# Fitting a minibinder to a HECT domain-containing protein

A methionine, set between a proline and a tryptophan in a surface loop, marked the site studied here on a HECT domain-containing protein from Guillardia theta. Every structure and outcome below was computed, and none was measured in an assay.

The target: MLSVFSPEEMQQKLWSDLQWDEIKLEKIVRPGPMWPEDKEQINWLRKEMLAMDMPQRRAFIKFVTASVCMPPEENPIIVHPQVTSRKDMEDWDRKLPTCRTCANYLYLPPYSSHLILQERLGKAIWEEHIAFD

The starting binder, 84 residues long: GLPNKFLEKIPGPAGNANSPKAAELSEEEVMAYLDFLEQLMGDDMSEKDREFIKEAAKSPEGRKKAMEKIRKIMKNFIKEEKNQ

The two are predicted to dock like this:
């Protein structure tokens, strides 16, 4: 079932896809298997995604998926803890999120607080936002 | 520390309070555990082990073997980090 979009229809489709709510985010942003039981970082991430304005939402989706459209529920964004083999594991709060866009994987450090996640995620997607120019 | 916390998340043969049984995993789930190991170990991850895990993950019976290998690799890695 393929849709053919004019430029104007493409923009409306993109805008509509980026109007996510809590229910939508639970379906398309899912934790990988290695997170601690409470999954606080996943909850914080979803809260930050809800708070994003439209330019930030566009930048976030392009950052994770390399696409302008929300991924389908069959190929969701999977959020894995970002880890490393060195002492850097004790310094998660200094790291920025990274991605494997071919798989829709977001590597999110297990940040120690919501505020740190907010700052680090904002920095990562903001750099992508301005880099488009 | 934190590496031991992650070891507890890796499914065993019978499962545990924090994870499902290895036999109940899909191929995609096994590959997610492999991805975690590759991220943790970087270049220390043996290509032979990586290929074994990928091939084993393709069948339900193989997934038990894949997860046993993943768990063993993780245990050995944690042990070596402590001995530094």
């Amino acid at each position: 079932m393929l849709s053919v979009f004019s430029p104007e229809e493409m923009q409306q489709k993109l805008w509509s896809d980026l109007q996510w709510d809590e229910i939508k985010l639970e379906k398309i942003v899912r934790p990988g298997p290695m997170w601690p039981e409470d999954k606080e970082q996943i909850n914080w991430l979803r809260k930050e995604m809800l708070a994003m304005d439209m330019p930030q939402r566009r930048a976030f989706i392009k950052f994770v998926t390399a696409s302008v459209c929300m991924p389908p529920e069959e190929n969701p964004i999977i959020v894995h803890p970002q880890v490393t083999s060195r002492k850097d594991m004790e310094d998660w709060d200094r790291k920025l999120p990274t991605c494997r866009t071919c798989a829709n994987y977001l590597y999110l450090p297990p940040y120690s607080s919501h505020l740190i996640l907010q700052e680090r995620l904002g920095k990562a997607i903001w750099e992508e936002h301005i880099a488009f120019d | 520390g934190l590496p031991n916390k992650f070891l507890e998340k890796i499914p065993g043969p019978a499962g545990n309070a924090n994870s499902p049984k290895a036999a109940e995993l899909s191929e995609e789930e096994v590959m997610a555990y492999l991805d975690f190991l590759e991220q943790l170990m970087g270049d220390d991850m043996s290509e032979k082990d990586r290929e074994f895990i990928k091939e084993a993950a393709k069948s339900p019976e193989g997934r038990k073997k894949a997860m046993e290998k993943i768990r063993k690799i993780m245990k050995n890695f944690i042990k070596e980090e402590k001995n530094q």

Each round made substitutions in the working design, meaning the best binder so far, and was judged against it.

## Round 1

F6W enlarged a helix 1 ring that lay against the target's M34 and V83. It was expected to raise affinity and was carried forward. W6 kept M34 but not V83, while binder K9 gained a hydrogen bond to the backbone of target W35 and binder L2 left target W92. The broader ring may have suited this nonpolar surface.

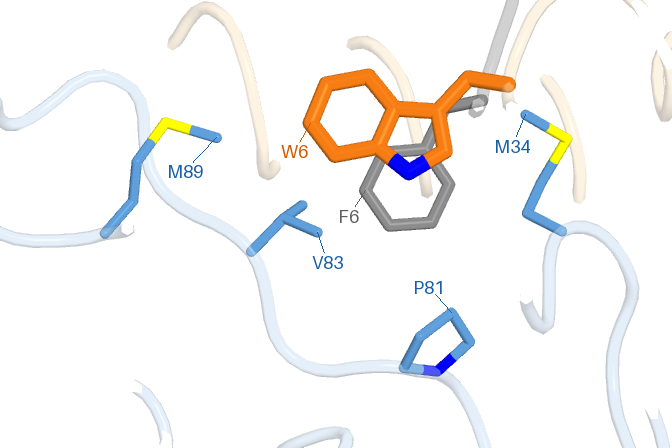
F6W near target M34, P81, V83 and M89, with the old side chain gray, the new one orange and target residues blue. Only one of the repeated predictions is pictured each time, with dashes for its possible hydrogen bonds; some don't hold up in repeat predictions, and the text doesn't count them.

## Round 2

Q39S and L40I changed neighbors in helix 2. Both original residues touched target V83; Q39 also met Y107 and hydrogen-bonded to the target backbone at P81 and V83. The prediction was much weaker binding, with no reliable placement of the binder. Serine was probably too short for those bonds, though isoleucine may share the blame.

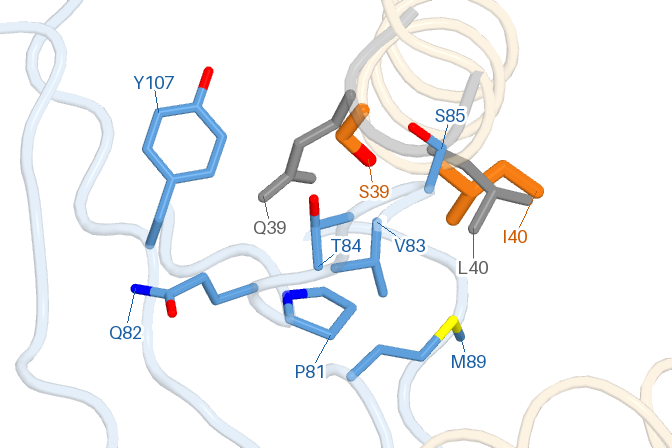
Q39S and L40I laid onto the earlier pose, near target P81, V83 and Y107.

## Round 3

D35E lengthened an acid that formed a salt bridge with target R100 and a hydrogen bond with Y107, while E81L replaced one with no steady contact. The computed effect was favorable, and both were kept.

E35 retained only the hydrogen bond, and L81 stayed clear of the target. Binder W6 moved from target M34 to W35 and P36, binder P3 reached target W92, and binder K9 lost its M34 and W35 contacts. This resettling may have helped, but neither substitution could be credited alone.

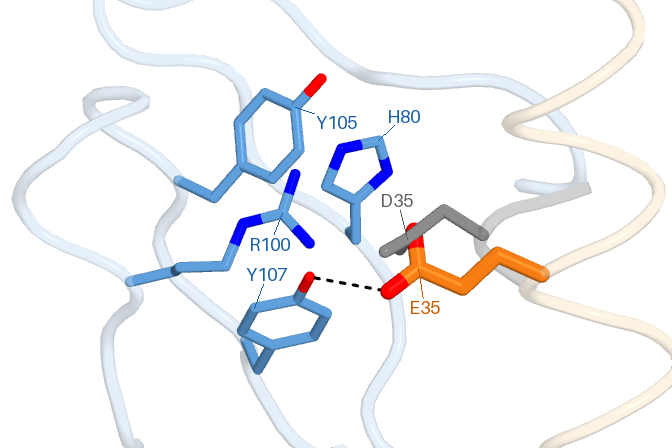
D35E beside target H80, R100, Y105 and Y107.

## Round 4

Y33K removed a ring resting on target P33 and M34, and Q39M removed the amide bonded to the target backbone. Predicted binding was far worse than the working design's, and no dependable pose emerged. Either loss could have mattered: lysine lacks a flat face, and methionine cannot replace an amide's hydrogen bonds.

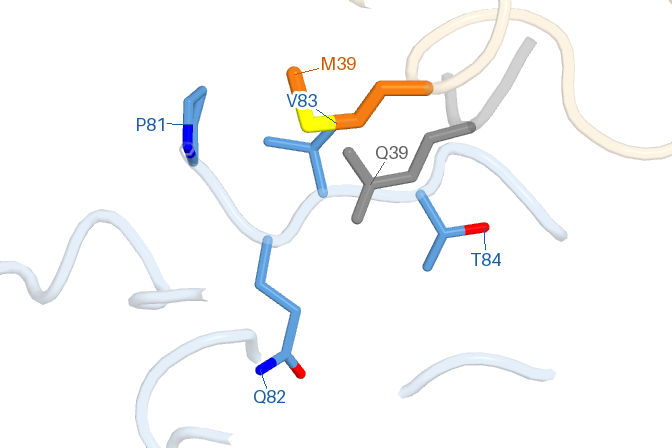
Q39M laid onto the earlier pose, beside target P81 through T84.

## Round 5

K9I and P11F replaced a lysine that touched target P36 and paired with D38, and a proline that grazed the target's M34 to P36. Together they were expected to lower affinity sharply, and the binding geometry became uncertain. The lost salt bridge or the loss of proline's loop restraint could have been responsible.

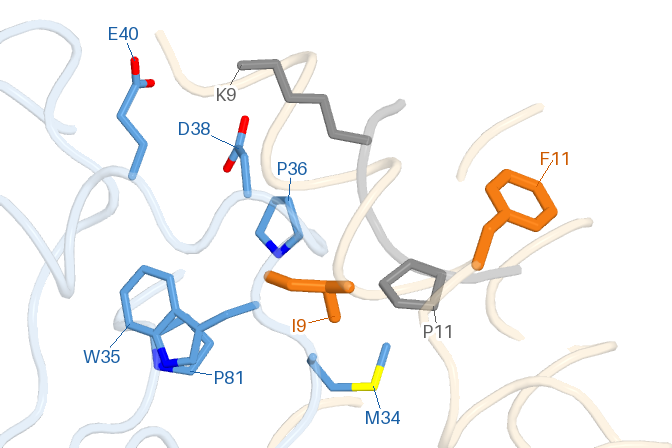
K9I and P11F laid onto the earlier pose, near target M34, W35, P36 and D38.

## Round 6

E35K reversed the charge of the side chain hydrogen-bonded to target Y107. The model suggested much weaker binding and offered no trustworthy pose. Lysine probably lost that bond and was repelled by the target's nearby R100, where aspartate and glutamate had both been suitable.

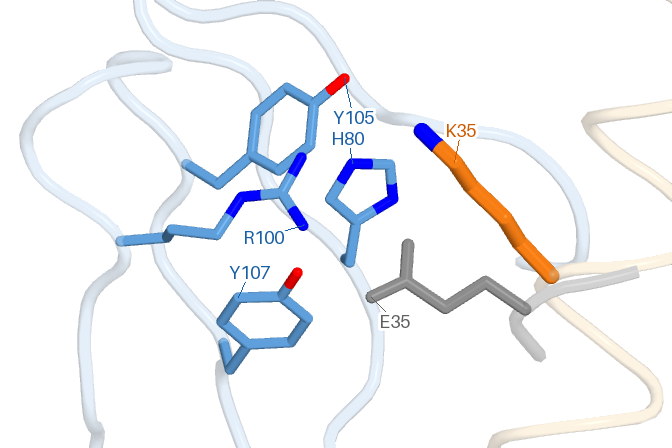
E35K laid onto the earlier pose, near target R100 and Y107.

## Round 7

P3I and L7P altered two residues that leaned on target W92. Their predicted effect was unfavorable. I3 only brushed target R86 and M89, and P7 made no lasting contact. Losing cover over W92 was a plausible cause, and proline may also have distorted helix 1.

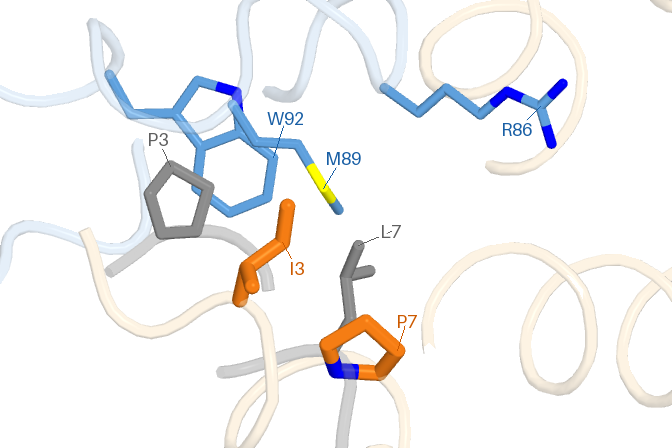
P3I and L7P near target R86, M89 and W92.

## Round 8

E29D shortened an acid that skimmed target P33. Modelled binding was on par with the working design's, and the substitution was not kept. D29 skimmed the same proline, though binder I10 lost touch with target M34. So peripheral an acid apparently had little need for length.

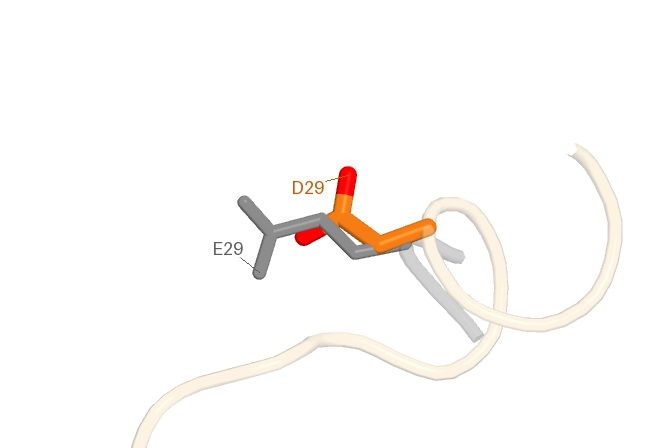
E29D, with no target residue close enough to draw.

## Round 9

L7F enlarged the leucine on target W92, and E29R reversed the charge at the fringe of target P33. The pair was expected to lower affinity. F7 touched target M89 and W92, R29 made no steady contact, and binder E80 gained a salt bridge with target R86. These contacts did not explain the decline.

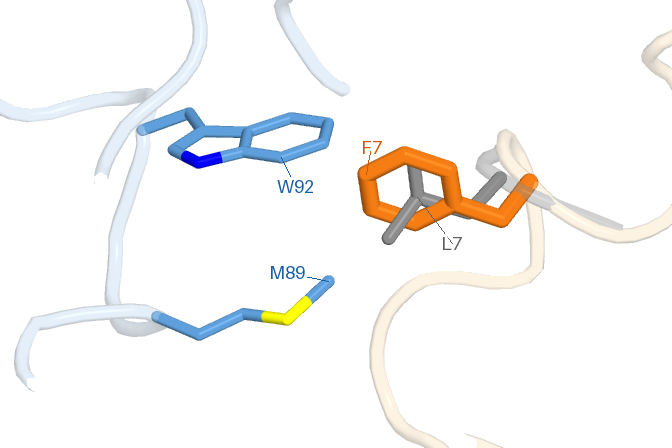
L7F beside target M89 and W92.

## Round 10

F36I replaced a ring nestled among target M34, P81 and V83, while F77W enlarged one that then had no stable contact. The prediction was much weaker binding, without a credible pose. Isoleucine may have underfilled that hollow, although the tryptophan's part could not be separated.

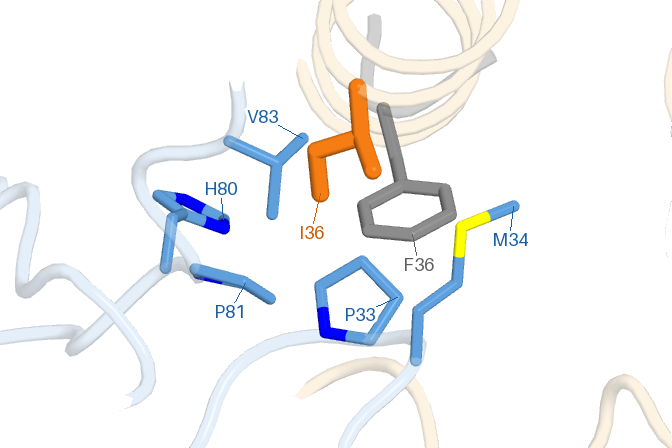
F36I among target P33, M34, H80, P81 and V83.

## Round 11

W6G removed a side chain that by now touched target W35, P36, P81, V83, W92 and P110 and hydrogen-bonded to Q41. The computed effect was strongly unfavorable, and the binder could not be placed with confidence. Glycine presumably left a cavity and loosened the helix, suggesting that W6 served as an anchor.

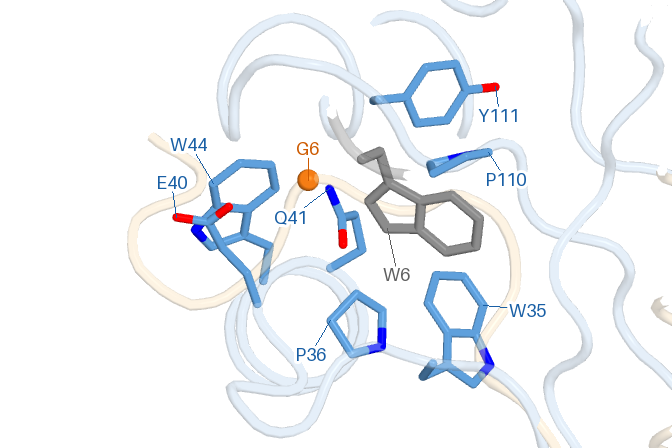
W6G laid onto the earlier pose, near target W35, P36, Q41 and P110.

## Round 12

Q39R and L40V changed the glutamine bonded to the target backbone and the leucine against target V83. Predicted binding fell far below the working design's, with no reliable pose. Arginine may have been too long for glutamine's bonding geometry, or valine too short for leucine's packing.

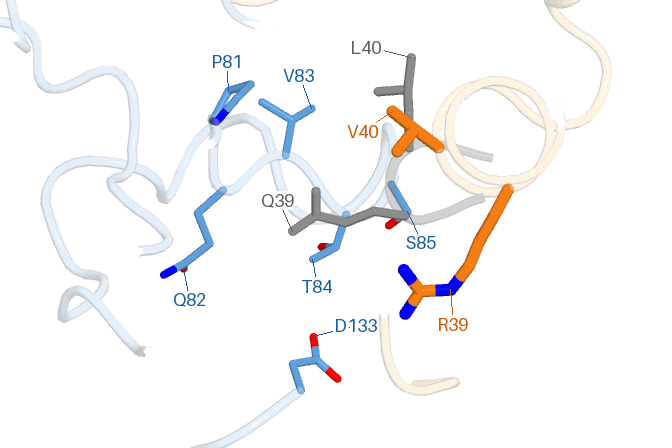
Q39R and L40V near target P81, V83 and S85.

## Round 13

Q39Y put a ring in place of the amide that bonded to the backbone of target P81 and V83. It was expected to lower affinity. The binder took a different pose, with Y39 just grazing target T84 and S85. This single substitution supported the inference that glutamine's backbone bonds helped position the binder, consistent with every earlier replacement there.

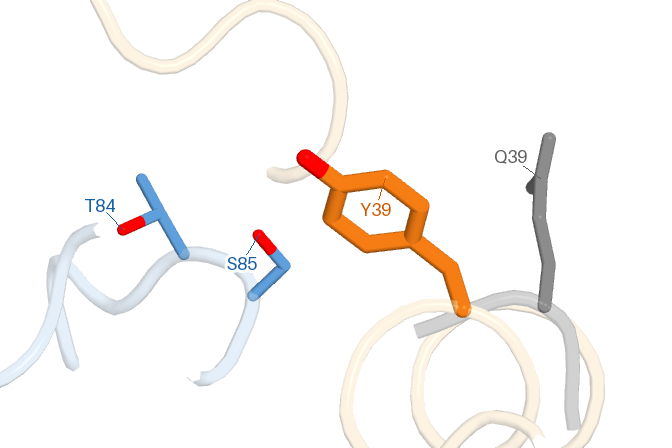
Q39Y near target T84 and S85, with the old binder laid onto the new pose.

## Round 14

D44E lengthened a loop acid that had no steady target contact. The model suggested stronger binding, and the variant became the working design. E44 formed a salt bridge with target R86, as did binder E80, and binder L81 settled against the same arginine. The extra methylene probably brought the charge within reach.

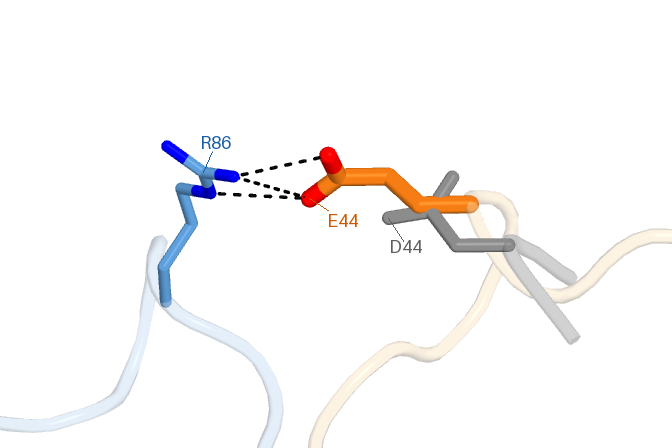
D44E beside target R86.

## Round 15

Y33R exchanged the ring on target P33 and M34 for a long, charged side chain. The predicted effect was strongly unfavorable, leaving the pose unresolved. With nothing else changed, this suggested that the nonpolar loop preferred an aromatic face to a positive charge, as the lysine in round 4 had hinted.

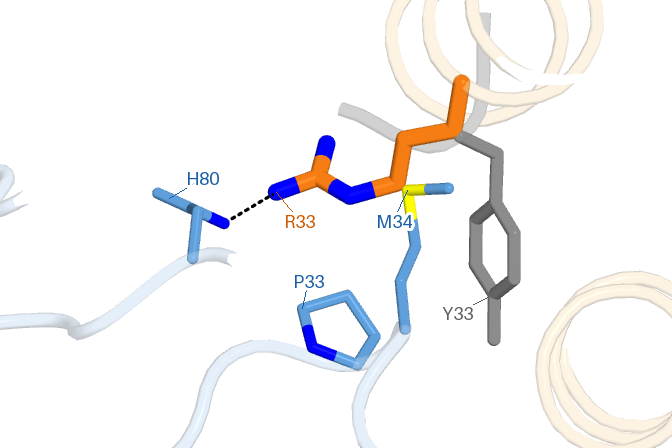
Y33R near target P33, M34 and H80.

## Round 16

M74W and F77Y changed helix 4 residues that touched target M34 and R86, respectively. Computed binding surpassed the working design's, and both were carried forward. Each kept its partner, and binder P13 also reached target M34. Fuller enclosure of the methionine or a more polar ring beside the arginine may have helped.

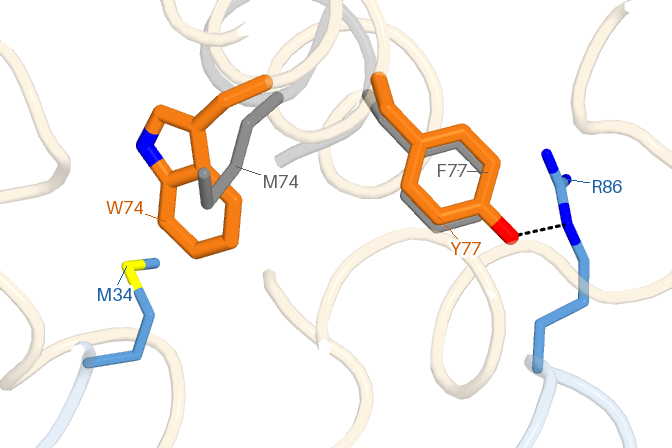
M74W and F77Y with target M34 and R86.

## Round 17

A32E replaced the alanine against target P33, and W74M undid the tryptophan against target M34. The pair was expected to lower affinity greatly. The pose changed: E32 had no steady contact, and M74 touched target M34, P36 and V83. Earlier working designs had accommodated M74, so the glutamate was a suspect, though not an isolated one.

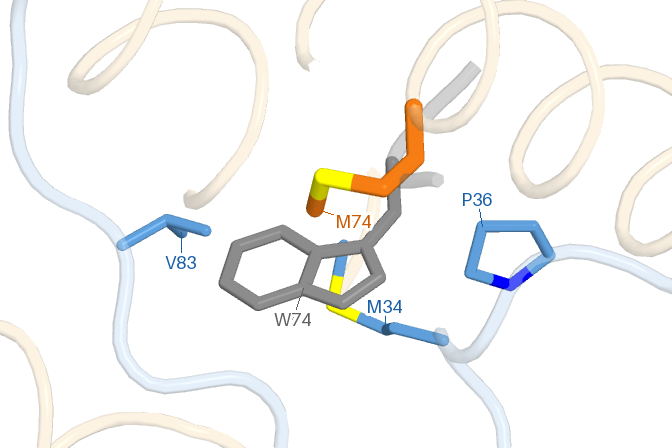
W74M near target M34, P36 and V83, with the old binder laid onto the new pose.

## Round 18

G1S changed the first residue, which had no lasting contact, while A32E again replaced the alanine on target P33. The prediction was weaker binding. S1 brushed target E90, E32 touched target P33 and H80, and both E32 and binder E28 hydrogen-bonded to target Y105. These gains did not explain the result; stripping water from the new charge may have cost more than they returned.

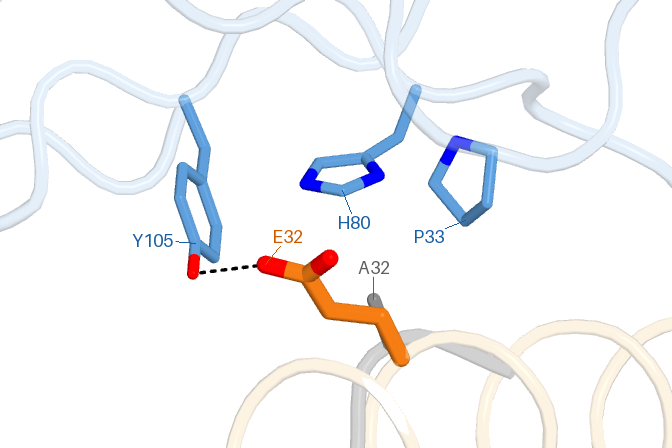
A32E beside target P33, H80 and Y105.

## Round 19

E28M replaced a helix 2 acid that had no steady target contact. The computed effect was neutral, and the working design was unchanged. M28 rested on target Y105, but this contact at the edge apparently added little.

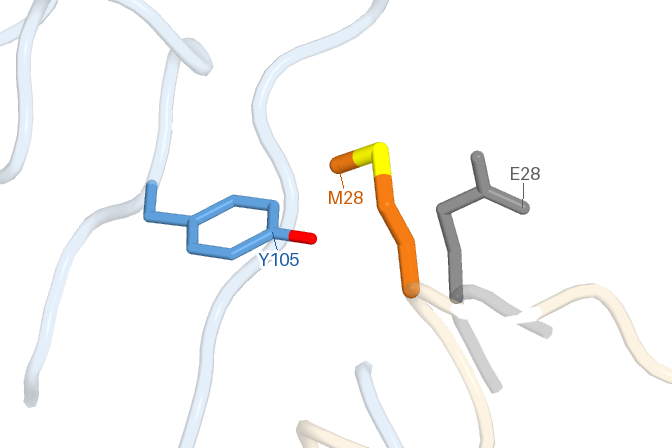
E28M beside target Y105.

## What the target wants from a binder

The best design came from round 16 and carried F6W, D35E, D44E, M74W, F77Y and E81L. It had a confidently modelled interface and was predicted to bind far better than the starting binder.

Its sequence: GLPNKWLEKIPGPAGNANSPKAAELSEEEVMAYLEFLEQLMGDEMSEKDREFIKEAAKSPEGRKKAMEKIRKIWKNYIKELKNQ

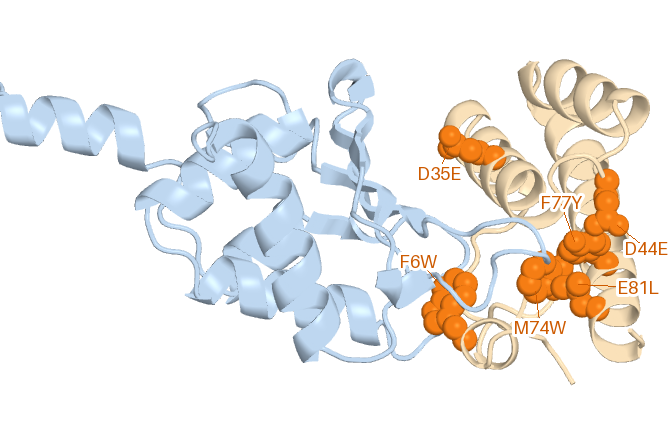
The final complex, with the target pale blue, the binder pale orange and side chains that differ from the start as orange spheres.

The predictions favored an aromatic core. Tryptophan at binder position 6 fitted among the target's W35, P36, P81, V83, W92 and P110, and tyrosine at 33 covered target P33 and M34. Binder F36, L40 and W74 completed the packing on target M34 and V83, though their substitutions were tested only in pairs.

Around that core, the predictions favored glutamine at binder position 39 for the target backbone, an acid at 35 facing target R100 and Y107, and glutamate at 44 for target R86, supported by binder Y77 and E80. Paired substitutions gave more tentative support for keeping binder K9 by target D38, P3 and L7 by target M89 and W92, and a small residue at 32.

The predictions argued against stripping the side chain at binder position 6, placing positive charge at 33 or 35, or replacing glutamine at 39. Added contacts at the rim, such as those with target Y105, brought no predicted gain in the variants tried.